Nanobody replacements against Acinetobacter single-stranded DNA-binding protein

The target is single-stranded DNA-binding protein from Acinetobacter: MANLNRVTVMGVLGRDPETKQFPNGGSITTFSVATSEHWKDKTTGERKQATEWHRITTNNRLAEIASKYLKKGGKVYIEGSLRTRKWKDQSGSDREVTEIKADELQLL

The starting binder is a nanobody, numbered sequentially along its chain: QVQLQESGGGLVQPGGSLRLSCAASGRGFSIFAMGWFRQAPGKGREFVASINGNGGSTDYTDSVKGRFTISRDNAKNTMYLQMNNLKPEDTATYYCARFVIPTRASSEDVVDHWGQGTQVTVSS

Here is the predicted structure of the unmutated complex.
């Protein structure tokens, strides 16, 4: 294979997932997952932390599972791929967001 | 994509033993809780046993407690069901399942991947 797009994250939800149902019977559930790194500042000796928020999208079966079982404060393991959506907002400005489209998840 | 493949089913007399295996492909086997369901002819699938990712917690349906043992070998990406003292009511197709939640799964709605099934027949 000449290319690879694969992401794995494990972390904590900051709020309850949001779900949208489509008229044709499909659904999408979205949520954000925090991952954190911790270290000591080598100059001050203080404990430091950096948090990265990952936007997760789930479709159909996984969306139903996420909607039903994931809650704010829950832990989750995600495998998927990076996807970038682009659009123009009402002011004509270019917007984009990078999300992880989940292929697999495990509540922890 | 994970794929689950069962083996070890067969015909056995009452009181006999079988060991089922479930080989899993894919990454992160040790993260996922897994288990076994079974389906007798004309009935729905029912939960049999579950095991968490590191193997430290197991659960069983009442009718198999003391007779069946679930285990896993994370180095081999394989889960097992040792079935002892088999009874005619254990006759079913046995399915390997991967769960999306870490707690006891008594319902199919928390399974994201199924194996193809292996037949266990207990008959005199």

All structures described here, and all gains, losses and neutral effects, are computational estimates rather than measurements.

The starting binder serves as the template, the best design so far. Its Ile31, in CDR1, rests against target Tyr77 and Gln106. What would you anticipate for binding with threonine in place of Ile31?

Result: A predicted decline. The mutant cannot be placed reliably on the target, so its contacts are unknown. The smaller, more polar threonine may cover Tyr77 less well.

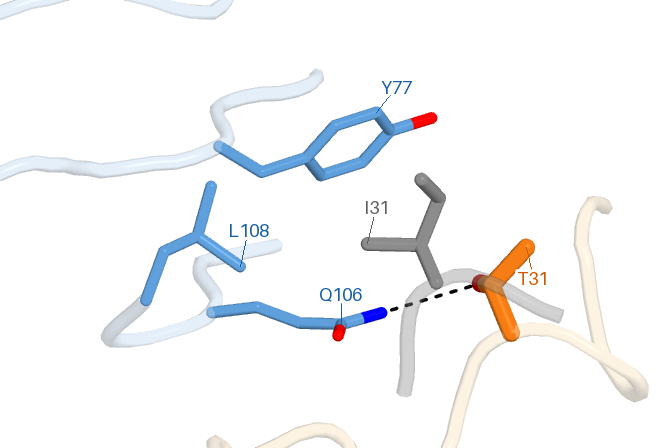
Threonine (orange) in place of binder Ile31 (gray), with target Tyr77, Gln106 and Leu108 in blue. In every panel, a dashed line is a polar contact in that particular model; some don't hold up in repeat predictions, and the text doesn't count them.

Binder Val110, in CDR3, lies against target Tyr69. How does tyrosine in place of Val110 change affinity?

Result: It is predicted to lower it. No dependable bound arrangement emerges, so it is only a guess that the ring is too bulky here.

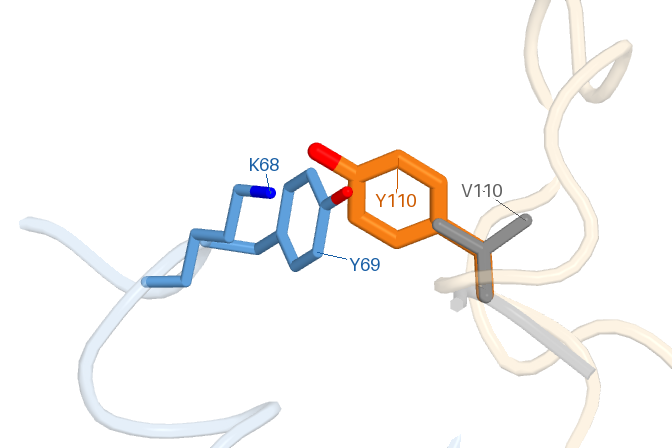
Tyrosine in place of binder Val110, overlaid on the template's pose beside target Lys68 and Tyr69.

Binder Phe99, in CDR3, only grazes target Gln106. Does histidine in place of Phe99 strengthen binding?

Result: No, predicted binding stays about the same, and the template is kept. Histidine makes equally little contact, which may explain the tolerance, although the backbone of binder Ile101 loses its hydrogen bond to target Gln106.

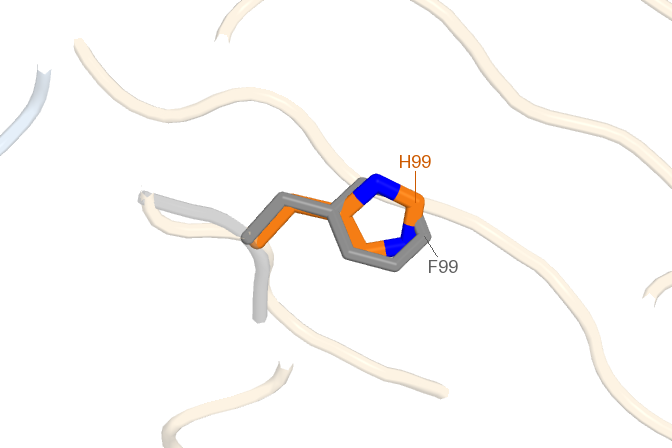
Histidine in place of binder Phe99, with no target residue near enough to draw.

Binder Gly28, in CDR1, is in faint contact with target Tyr77. Does asparagine in place of Gly28 compromise binding?

Result: It doesn't; it strengthens predicted binding, and this mutant becomes the template. Asn28 lies against Tyr77 and hydrogen-bonds to it. Glycine has no side chain, so the amide probably helps by reaching a tyrosine that offers both a ring and a hydroxyl.

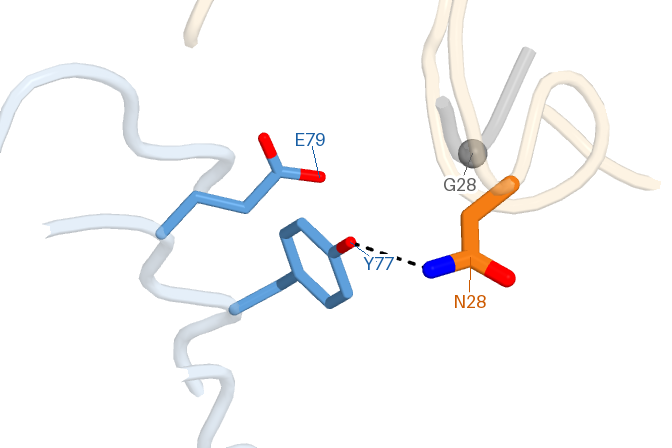
Asparagine in place of binder Gly28, with target Tyr77 and Glu79.

Binder Asp112, in CDR3, just brushes target Arg61 and Leu105. Does histidine in place of Asp112 improve complementarity at the interface?

Result: Yes, modelled binding improves greatly, and the replacement joins the template. His112 settles against target Leu62 and hydrogen-bonds to target Glu104. Binder Val2 and His113 also gain contact with Glu104, and binder Asp109 gains a hydrogen bond to target Tyr69. The ring likely suits this spot because it can both cover a leucine and donate a hydrogen bond, while removing a negative charge near a glutamate.

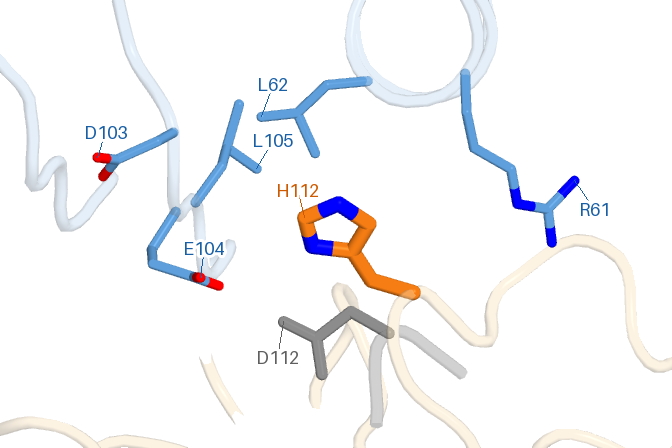
Histidine in place of binder Asp112, with target Arg61, Leu62, Glu104 and Leu105.

In this template, Phe99 still grazes target Gln106, and Ile101 rests on target Tyr69. What would you expect from leucine in place of Phe99 together with valine in place of Ile101?

Result: A predicted improvement, and both are carried forward. The Leu99 backbone hydrogen-bonds to Gln106, and Val101 touches target Tyr69 and Leu107, though binder Val2 leaves target Glu104. Smaller nonpolar side chains may let CDR3 seat better, but neither replacement can be credited alone.

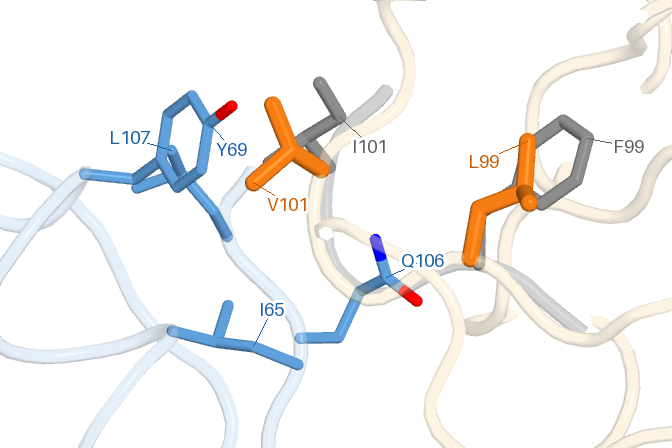
Leucine in place of binder Phe99 and valine in place of Ile101, with target Ile65, Tyr69, Gln106 and Leu107.

Binder Val100 nestles against target Ile65 and Leu105, while its backbone hydrogen-bonds to target Gln106 and the backbone of Leu107. How does glutamine in place of Val100 change affinity?

Result: It lowers computed affinity. Gln100 keeps the backbone bonds and adds hydrogen bonds to target Arg61 and the Leu105 backbone, but gives up the nonpolar packing. Elsewhere, polar contacts form while binder Asn28 and Phe32 lose their packing against target Tyr77. The added bonds apparently cannot make up for a poorer hydrophobic fit.

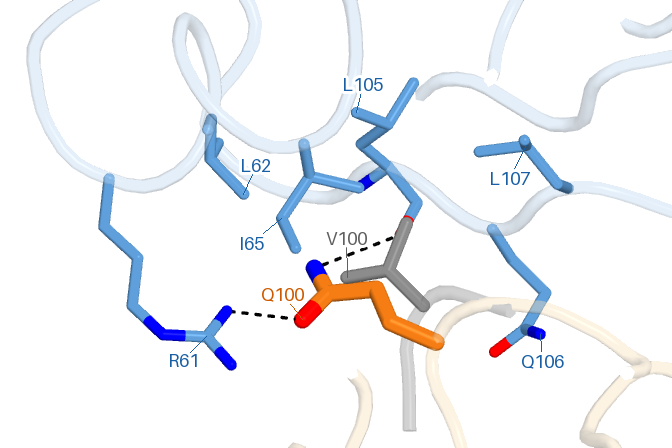
Glutamine in place of binder Val100, with target Arg61, Ile65, Leu105, Gln106 and Leu107.

Binder Asp109 forms a salt bridge with target Lys68, and both touches and hydrogen-bonds to target Tyr69. Does glutamine in place of Asp109 strengthen binding?

Result: No, predicted binding gets weaker. Gln109 loses those contacts and has only a hydrogen bond from its backbone to target Arg61. The likely cause is that a neutral amide cannot pair with the lysine's charge.

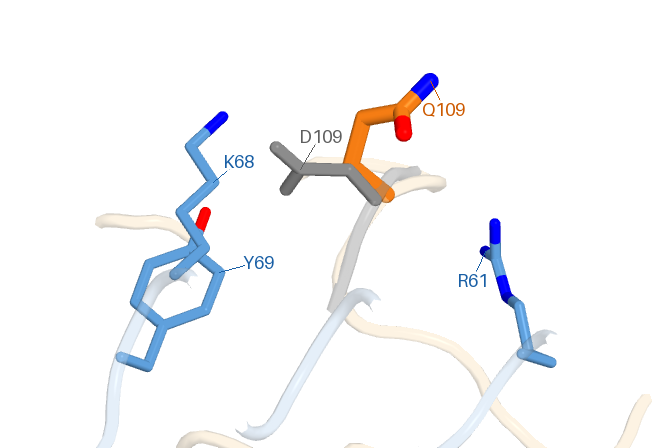
Glutamine in place of binder Asp109, with target Arg61, Lys68 and Tyr69.

Binder Val110 still leans on target Tyr69. Does threonine in place of Val110 compromise binding?

Result: No, binding is predicted to be intact, and the template keeps valine. Thr110 makes the same contact. Threonine has nearly the shape of valine, whereas the tyrosine tried earlier is much larger, so size may matter more than polarity here.

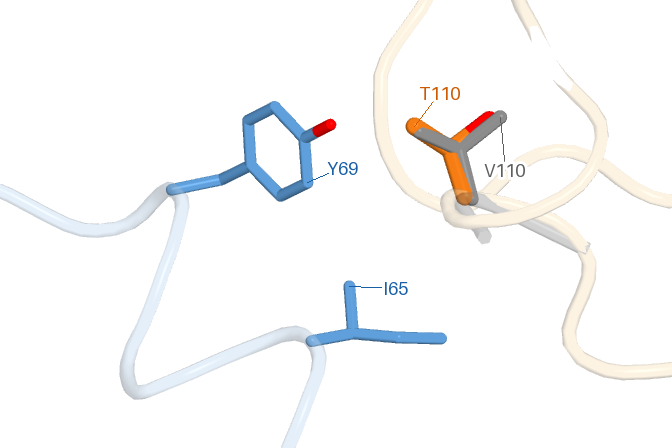
Threonine in place of binder Val110, with target Ile65 and Tyr69.

Binder Val101 touches target Tyr69 and Leu107, and binder Asp109 engages target Lys68 and Tyr69. Does alanine in place of Val101, with lysine in place of Asp109, improve complementarity?

Result: No, modelled binding worsens. Ala101 scarcely reaches the target, Lys109 brings a positive charge close to Lys68, and binder Leu99 loses its backbone bond to target Gln106. Lost packing and repulsion may both contribute, in unknown shares.

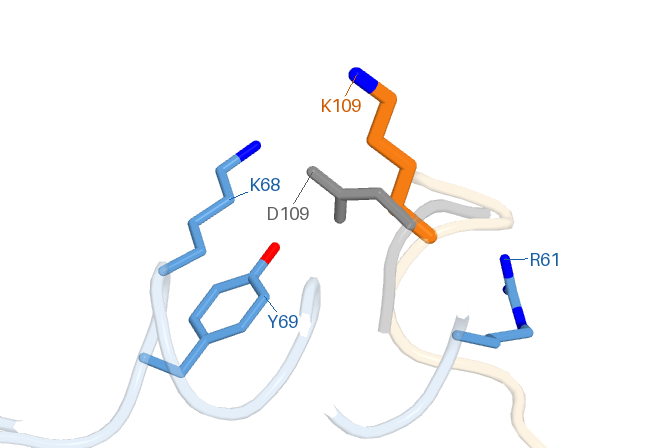
Lysine in place of binder Asp109, with target Arg61, Lys68 and Tyr69.

The side chain of binder Val100 meets target Ile65 on a helix and Leu105 on a strand. What outcome would you anticipate with isoleucine in place of Val100?

Result: A decline in predicted binding. Ile100 keeps the same packing partners and backbone bonds, so its own contacts do not explain the drop. Farther off, binder Phe32 loses contact with target Glu104, and binder Arg27 is no longer near target Arg6. The extra carbon may shift how the binder sits.

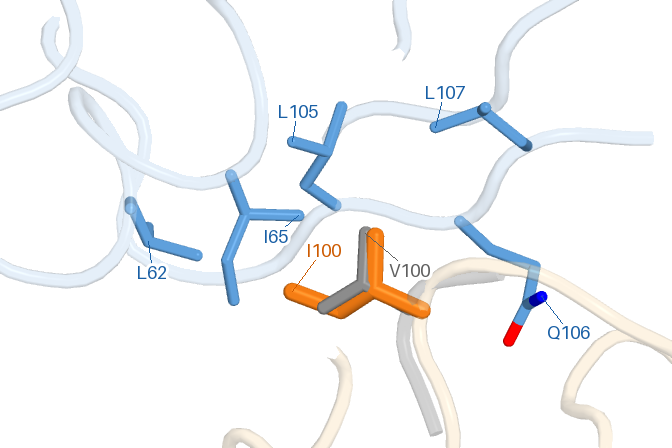
Isoleucine in place of binder Val100, with target Leu62, Ile65, Leu105 and Leu107.

Binder Phe32, in CDR1, lies across target Tyr77, Glu104 and Gln106. How does glycine in place of Phe32 change affinity?

Result: It is predicted to lower it sharply. Gly32 only skims Gln106. Despite some new contacts elsewhere, binder Val100 loses its hydrogen bond to target Gln106, as does binder His112 to target Glu104. The ring probably both covers the target's strands and steadies neighbouring contacts.

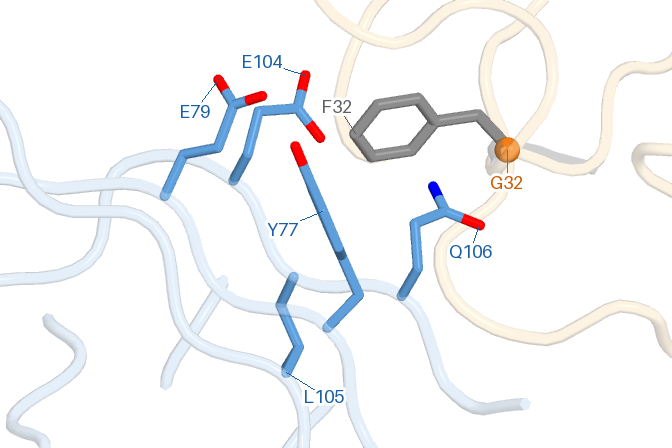
Glycine in place of binder Phe32, with target Tyr77, Glu79, Glu104 and Gln106.

Binder Arg98, in CDR3, makes a salt bridge with target Glu104. Does lysine in place of Arg98 strengthen binding?

Result: No, computed binding stays about the same, and arginine remains. Lys98 preserves the bridge, although binder Leu99 loses its backbone bond to target Gln106. Either positive side chain seems to serve.

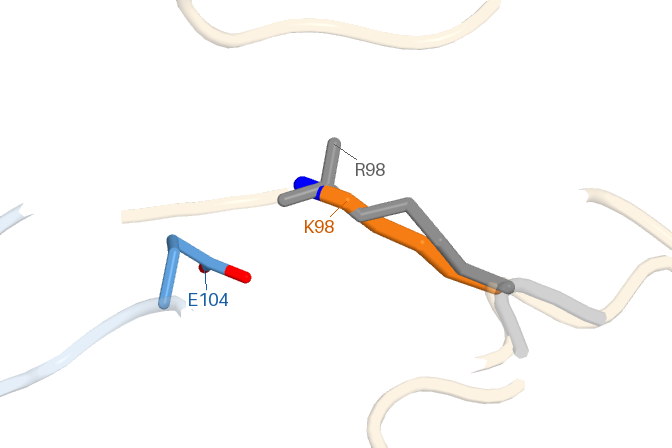
Lysine in place of binder Arg98, with target Glu104.

Binder Ile31 contacts target Tyr77 and Gln106, while binder Asp109 holds target Lys68 and Tyr69. Does leucine in place of Ile31, with asparagine in place of Asp109, compromise binding?

Result: Yes, predicted binding is severely compromised. Leu31 keeps Tyr77 but trades Gln106 for target Leu108, and Asn109 has only a backbone hydrogen bond to target Arg61. Binder Ala33 loses its backbone bond to Gln106, though binder Arg98 gains a bond there. Altered branching and the missing charge may both matter, but their effects cannot be separated.

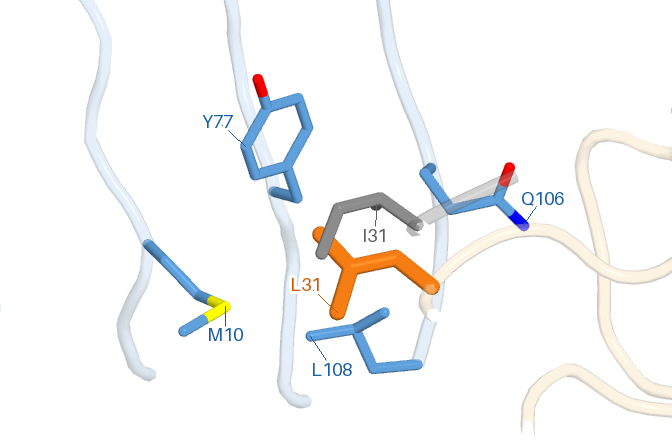
Leucine in place of binder Ile31, with target Met10, Tyr77, Gln106 and Leu108.

Binder Ile31 sits on target Tyr77 and Gln106, and binder Val100 on target Ile65 and Leu105. Does tyrosine in place of Ile31, with arginine in place of Val100, improve complementarity?

Result: No, modelled binding becomes far worse. Tyr31 touches only Tyr77, and Arg100 retains only the backbone pairing with target Leu107. Binder Asn28, Phe32 and Ala33 also lose contacts. A long charged side chain at a nonpolar site and a bulky ring in CDR1 could each disturb the fit.

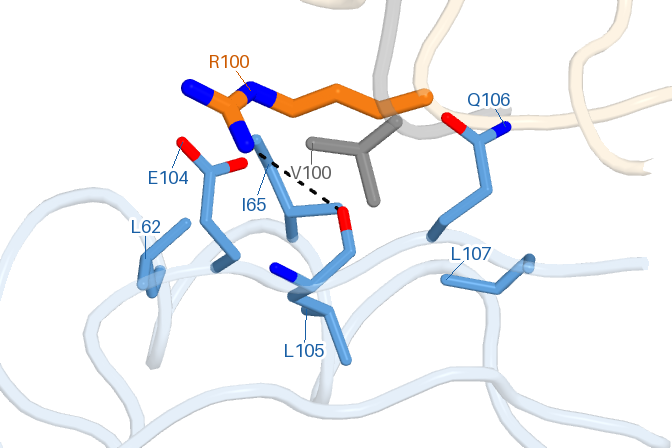
Arginine in place of binder Val100, with target Leu62, Ile65, Leu105 and Leu107.

The carboxylate of binder Asp109 pairs with target Lys68 and hydrogen-bonds to target Tyr69. What would you expect with glutamate in place of Asp109?

Result: Essentially no predicted change, so aspartate stays. Glu109 keeps these contacts and adds a backbone hydrogen bond to target Arg61, while binder Arg104 comes to touch target Tyr69. Since the similarly sized glutamine fares worse, charge appears more important than length.

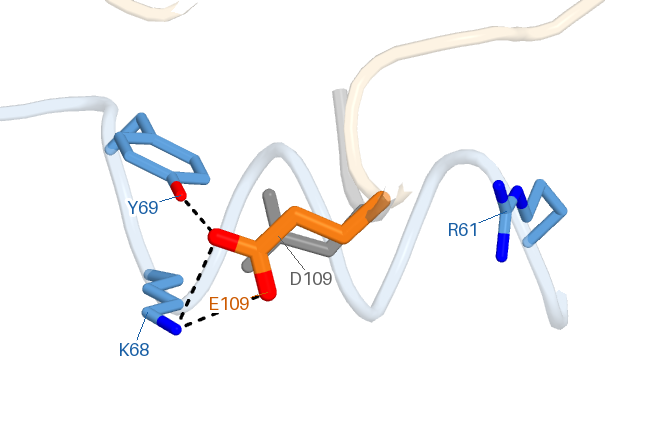
Glutamate in place of binder Asp109, with target Arg61, Lys68 and Tyr69.

Binder Val111, in CDR3, hydrogen-bonds through its backbone to target Arg61. How does tryptophan in place of Val111 change affinity?

Result: It is expected to lower it. The backbone bond survives, but binder Asp109 loses its packing against target Tyr69, and binder His112 its hydrogen bond to target Glu104. The large ring may displace its neighbours, at a cost that a new contact between binder Arg104 and target Tyr69 does not repay.

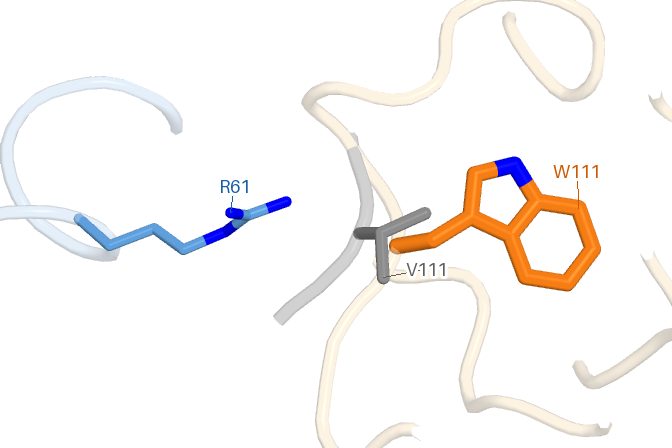
Tryptophan in place of binder Val111, with target Arg61.

The best design overall has asparagine in place of Gly28, leucine in place of Phe99, valine in place of Ile101 and histidine in place of Asp112. Its interface is modelled with confidence, and it is predicted to bind far better than the starting nanobody: QVQLQESGGGLVQPGGSLRLSCAASGRNFSIFAMGWFRQAPGKGREFVASINGNGGSTDYTDSVKGRFTISRDNAKNTMYLQMNNLKPEDTATYYCARLVVPTRASSEDVVHHWGQGTQVTVSS

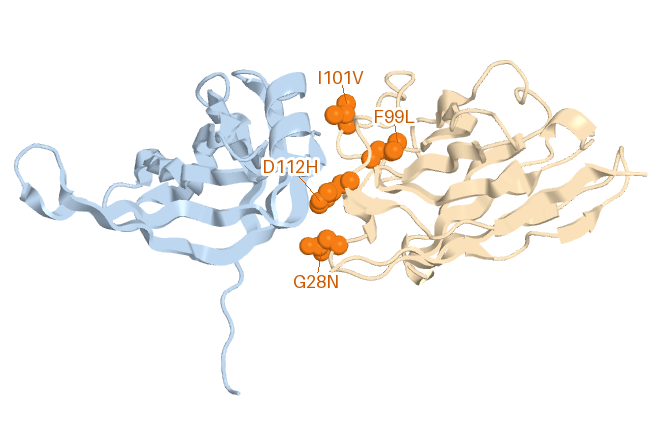
The whole final complex, with the target pale blue, the binder pale orange and the side chains that differ from the start as orange spheres.

The predictions favor a binder that covers the target's strands with CDR1 and spans strand and helix with CDR3. In CDR1, they favor asparagine at 28, isoleucine at 31 and the phenylalanine ring at 32, gathered around target Tyr77. In CDR3, they favor valine at 100 against target Ile65 and Leu105, with backbone hydrogen bonds to target Gln106 and Leu107. Leucine at binder position 99 and valine at 101 are favored as a pair.

Around this core, the predictions prefer a positive charge at binder position 98 for target Glu104, a negative charge at 109 for target Lys68, and a small branched side chain at 110 for target Tyr69. Histidine at 112, reaching target Leu62 and Glu104, brings the largest predicted gain. They disfavor removing the ring at binder position 32, threonine at 31, a neutral or positive residue at 109, large aromatics at 110 or 111, and a larger or more polar side chain at 100, even one that adds hydrogen bonds.